An exposed phenylalanine, flanked on its strand by a lysine two positions along, marked the site on SsrA-binding protein from Streptococcus equi subsp. zooepidemicus against which a 74-residue helical minibinder was modelled. All structures and mutation effects described here came from computer prediction, not measurement.

Target sequence: MAKGEGNVLAQHKKARHDYHIVETVEAGIVLTGTEIKSVRAARIQLKDGFAQIKNGEAWLVNVHIAPFEQGNIWNADPERTRKLLLKKREIQHLADELKGTGMTLVPLKVYLKDGFAKVLIGLAKGKHDYDKRESIKRREQDRDIRRVMKSVNRR

Starting binder sequence: MLDKYLIKWLYAIALEGDSPKAVRALQALYRLEFLVGNPDDDDEEDYQEAVSNLAYILKNDYPQYYDQFIEAVQ

The two are predicted to dock like this:
Amino acid sequence: MAKGEGNVLAQHKKARHDYHIVETVEAGIVLTGTEIKSVRAARIQLKDGFAQIKNGEAWLVNVHIAPFEQGNIWNADPERTRKLLLKKREIQHLADELKGTGMTLVPLKVYLKDGFAKVLIGLAKGKHDYDKRESIKRREQDRDIRRVMKSVNRR
Amino acid sequence: MLDKYLIKWLYAIALEGDSPKAVRALQALYRLEFLVGNPDDDDEEDYQEAVSNLAYILKNDYPQYYDQFIEAVQ
Repeated sequence: MAKGEGNVLAQHKKARHDYHIVETVEAGIVLTGTEIKSVRAARIQLKDGFAQIKNGEAWLVNVHIAPFEQGNIWNADPERTRKLLLKKREIQHLADELKGTGMTLVPLKVYLKDGFAKVLIGLAKGKHDYDKRESIKRREQDRDIRRVMKSVNRR
Repeated sequence: MLDKYLIKWLYAIALEGDSPKAVRALQALYRLEFLVGNPDDDDEEDYQEAVSNLAYILKNDYPQYYDQFIEAVQ
């Protein structure tokens, strides 16, 4: 009941158009102090983001969090990879579901729950075979991350 | 309660900016908060490790929070 509830800060509205969402899981996200400030100001963009499971850990990739203070030498890279917090059983489950499939993990929304930022992660299967010729950016994401969309090139 | 202290310290440390010291402390706080808020039958060893890690960081870098933390986790 509490999954996905809270003060919504960002949504990936196009995700539900592009994907069948098979299931969702609520993850914590490890942020820096300046990132917390930007996220609370709703200065976060999910549209090109995805999550990965690597070596028993979950990571949020290619999500933009705007810099809070310009010129600050400590300010994090706006698109740095960020650690997600999930139960070990949830990580294993998602890893098993992703194995050998064309599914991906997409961030659906970010919200505040009891003062902590949370990310709703969707296990997603493509609704349509999007025309790869029409989406250079998606093609580059497939090559860079090796599995955003089903790609015959992987074979 | 421990969870109330964790959120209070998280925001206090966040106000300091993103020094390596602050970043390490926030990572440890997030980890412990997650374990407290999402208990699991087989995460006791992880919980104890997270407590030890945060205690170490607070003792060295944020000693003003250390005694309260130790008292809260007993």

That phenylalanine, target F116, lay against the binder's first two helices, while acidic binder residues farther along the chain faced target K88 and R89. Each trial mutated the working design, meaning the best-ranked sequence up to that point, and was compared with it.

Trial 1 made D18N in a binder loop, where the aspartate hydrogen-bonded to target T32, G33 and T34. The mutation was predicted to be tolerated, without gain, and was not kept. Asparagine bonded to the same residues, suggesting that hydrogen bonding mattered more here than charge.

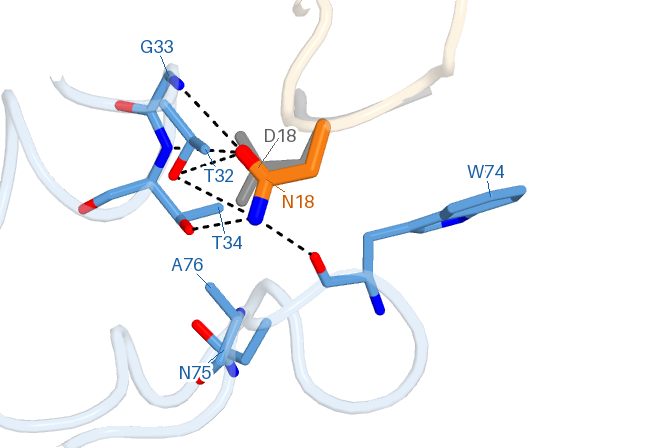
D18N near target T32, G33, T34 and W74, with the old side chain in gray, the new one in orange and target residues in blue. Here and below, any dashes link polar atoms that lie close in one sampled model; the discussion ignores those that don't recur across predictions.

Trial 2 introduced Q27E in helix 2, where the glutamine rested on target V30. The variant ranked better and became the working design. Glutamate preserved that contact and added a salt bridge to target K83, so charge pairing was the likely benefit.

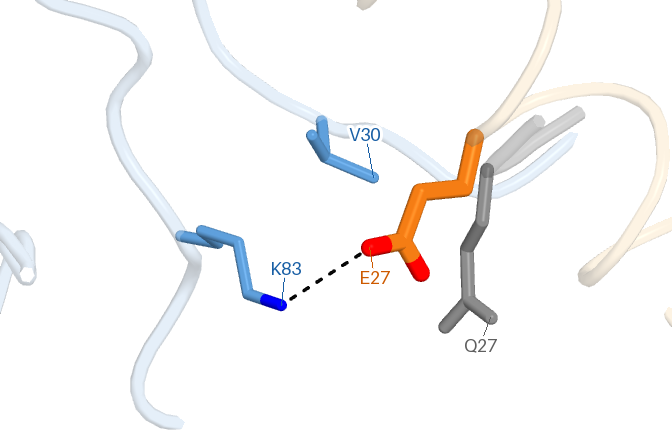
Q27E beside target V30 and K83.

Trial 3 combined Y30Q + E33Y in helix 2. Binder Y30 had lain against target V30, L31, I36 and F116, while binder E33 touched F116 and paired with target K118. The pair was computed to be favorable and was carried forward. Q30 still met V30 and F116 and hydrogen-bonded to the L31 backbone; Y33 gave up the salt bridge, stayed against F116 and hydrogen-bonded to target D114. These directional bonds may have improved the fit, but neither mutation was tested alone.

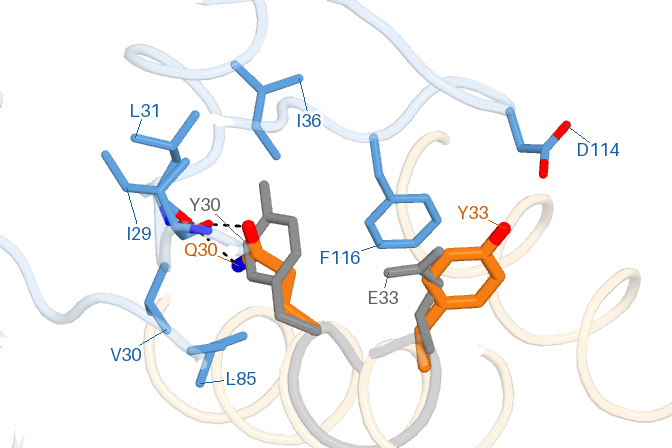
Y30Q + E33Y among target V30, L31, I36, D114 and F116.

Trial 4 tested S19Y + L26Y, replacing a loop serine that touched target W74 and a helix 2 leucine that touched target T32. By the model, this variant was far less likely to bind, and it was dropped. It could not be placed reliably on the target, so no new contacts could be read. Crowding by either tyrosine was one possible cause.

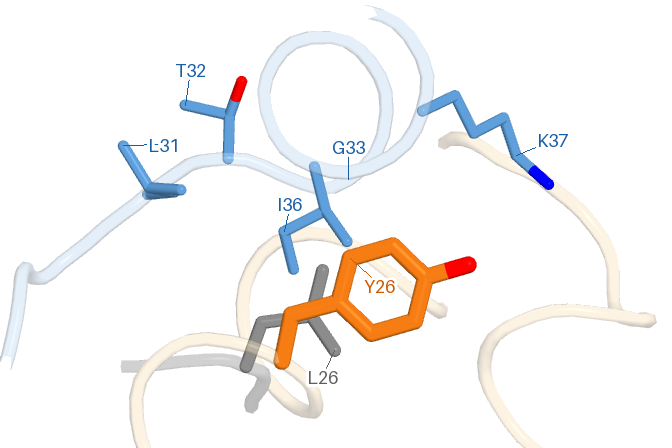
L26Y with target L31, T32, G33, I36 and K37.

Trial 5 made Y11E in helix 1, where the tyrosine leaned on target R40 and G115, hydrogen-bonding to the arginine and the glycine backbone. The result ranked slightly better and became the working design. Glutamate traded those contacts for a salt bridge with R40, while binder E27 lost its bridge to target K83. The new charge pair may have only just outweighed the losses.

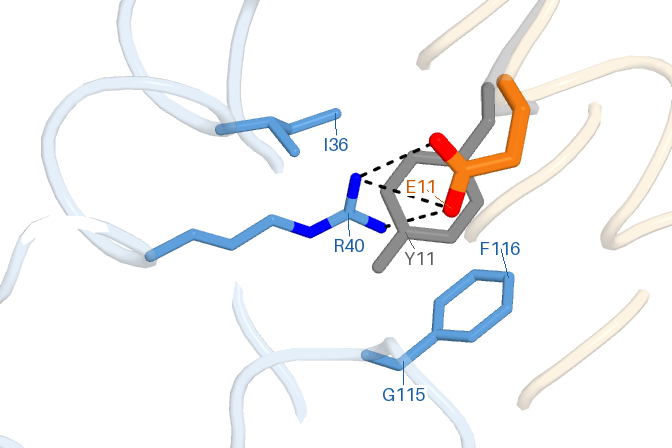
Y11E near target I36, R40, G115 and F116.

Trial 6 joined P20I + F34N in helix 2. The proline had touched target W74, and the phenylalanine had covered target L85, L86 and K87. The combination was predicted to be severely damaging and was discarded. I20 found no stable partner, N34 touched L85 and hydrogen-bonded to its backbone and to target K118, and the bridge to target R40 disappeared. Polar bonds may have been poor compensation for the ring's packing, though either mutation could have contributed.

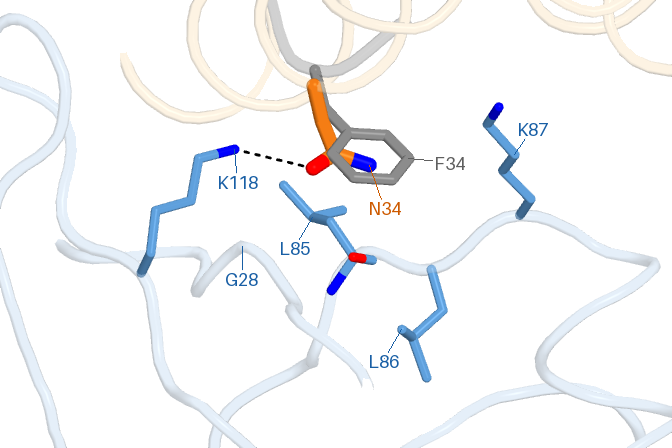
F34N with target L85, L86, K87 and K118.

Trial 7, D46E, lengthened a helix 3 aspartate that formed a salt bridge with target K88. The ranking was about level, so aspartate stayed. Glutamate only grazed K88, while binder E27 regained its bridge to target K83; the shifts may have offset each other.

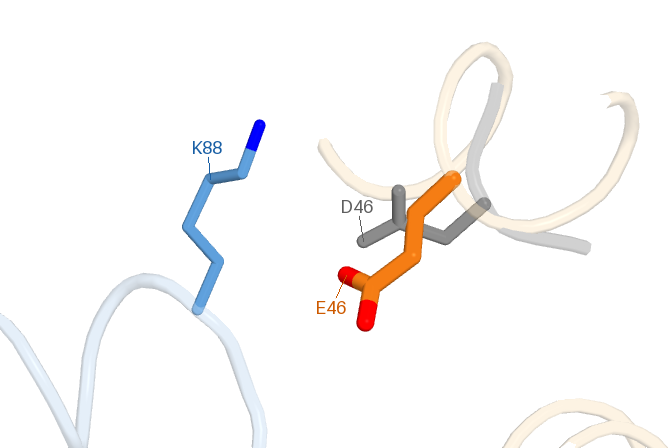
D46E next to target K88.

Trial 8 used D40G to remove a loop side chain that paired with target R89. The change was computed to be neutral and was not adopted. Glycine merely brushed target K87, and binder D42 also lost its bridge to R89. Either these loop charges contributed little, or gains elsewhere, including the E27 bridge to target K83, compensated.

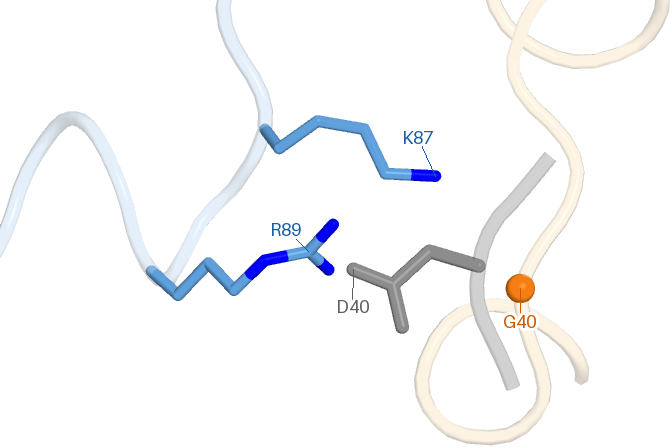
D40G beside target K87 and R89.

Trial 9 made F34M alone, replacing the ring that lay across target L85, L86 and K87. This ranked worse, and the working design retained phenylalanine. Methionine reached both leucines but not K87, suggesting that a flexible hydrophobic chain covered this patch less well than a broad ring.

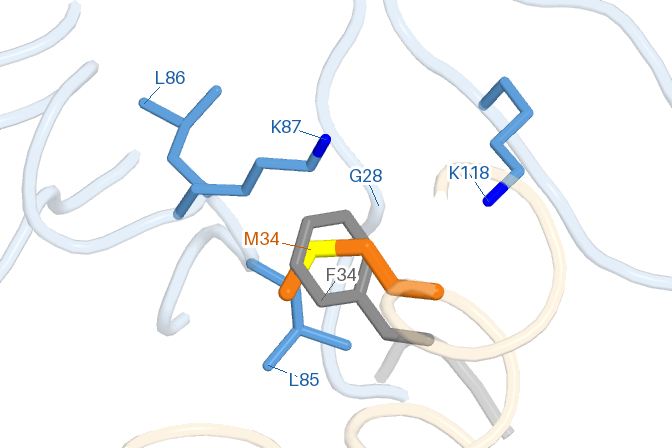
F34M against target L85, L86 and K87.

Trial 10 paired F34V + P39W, altering the same phenylalanine and a loop proline at the fringe of target K87. The variant was computed to be unfavorable and was set aside. Valine reached only target L85, and tryptophan made no lasting contact with the target. Lost coverage at position 34 was a plausible cause, although the loop mutation's share could not be separated.

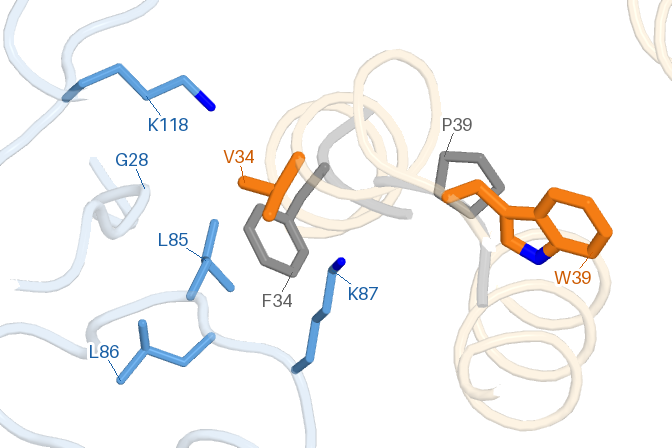
F34V + P39W near target L85, L86 and K87.

Trial 11, E11D, shortened the helix 1 glutamate that bridged to target R40. It was predicted to be advantageous and entered the working design. Aspartate kept the bridge, while binder I7 gained contact with target D114 and binder D43 with target K88. The shorter acid may have held the charge pair with less flexibility or let the binder settle closer.

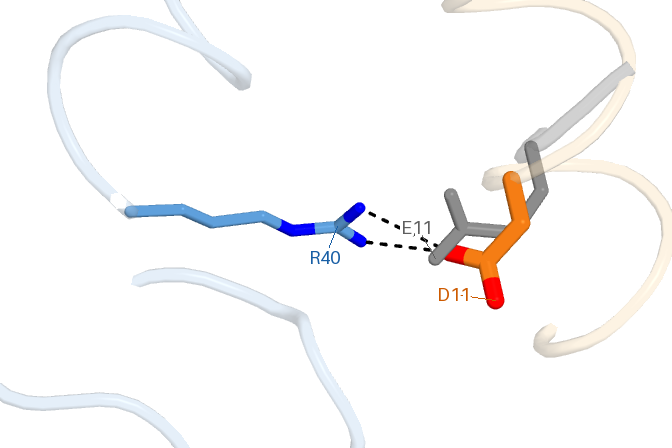
E11D facing target R40.

Trial 12 repeated D46E on this updated design, where the aspartate still paired with target K88. The model made binding about as likely as before, and the mutation was left out. Glutamate again scarcely reached K88, suggesting that this salt bridge was not decisive.

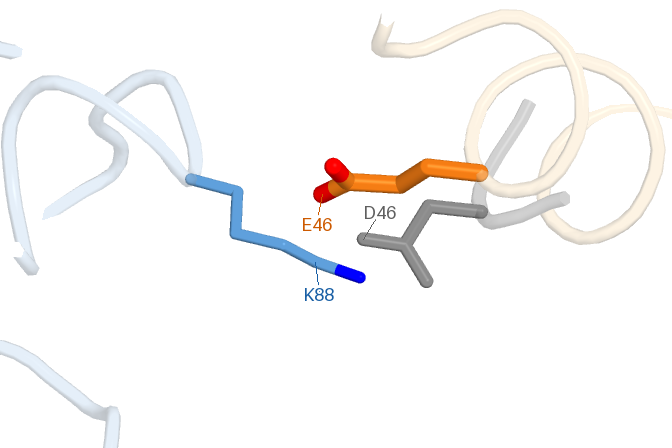
D46E with target K88.

Trial 13 introduced Y33W, replacing the tyrosine that sat on target F116 and hydrogen-bonded to target D114. The mutation was predicted to be damaging, so tyrosine remained. Tryptophan lay against target F116 and K118 but lacked the D114 bond, a loss that its larger surface apparently did not repay.

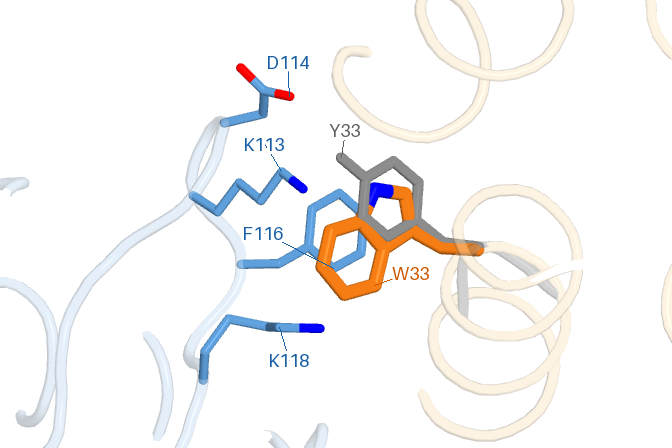
Y33W among target K113, D114, F116 and K118.

Trial 14 made F34S at the phenylalanine spanning target L85, L86 and K87. The variant was less likely to bind, by the model, and was not retained. Serine touched only L85, and binder N38 and D40 also lost contact with K87. As with the other replacements here, a smaller footprint was the probable cost.

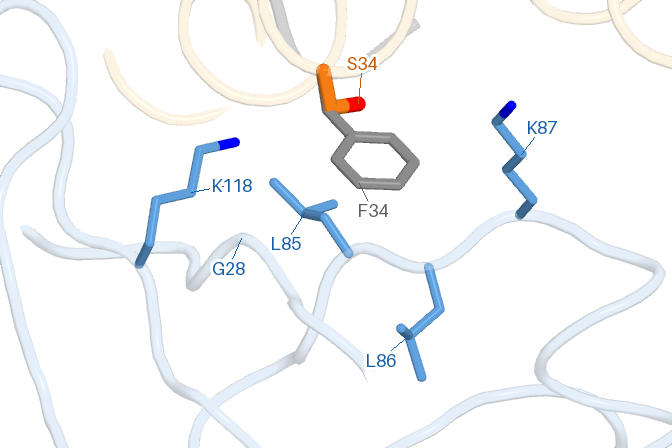
F34S beside target L85, L86 and K87.

The best design overall came from trial 11. It carried Y11D + Q27E + Y30Q + E33Y, ranked far better than the start and had a confidently predicted interface.

Final binder sequence: MLDKYLIKWLDAIALEGDSPKAVRALEALQRLYFLVGNPDDDDEEDYQEAVSNLAYILKNDYPQYYDQFIEAVQ

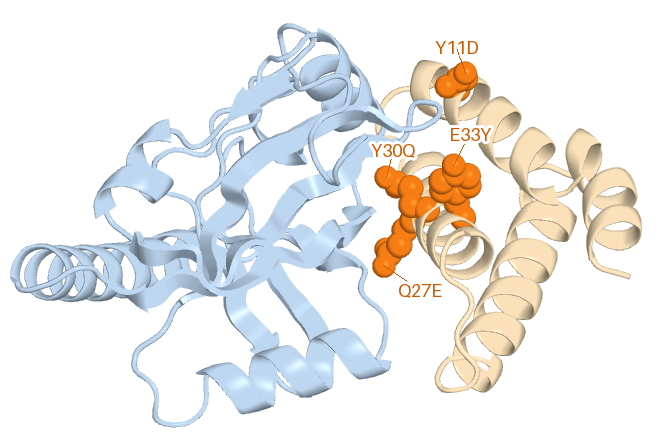
The final complex, with the target in pale blue, the binder in pale orange and the side chains that differ from the start as orange spheres.

Taken together, the predictions favored a binder that surrounded target F116 with I7, L10, Q30 and Y33, and laid F34 across target L85, L86 and K87. Glutamine at 30 and tyrosine at 33 were favored as a pair, combining packing with hydrogen bonds to the target's L31 backbone and D114. Position 11 did best with a short acid opposite target R40. Glutamate was preferred at 27, although its bridge to target K83 was absent from the final model. Position 18 accepted either aspartate or asparagine for hydrogen bonding around target G33 and T34, and the acids at 40 and 46 tolerated the replacements tried. The predictions argued against tryptophan at 33, tyrosines at 19 and 26 together, and every tested variant that gave up the phenylalanine at 34.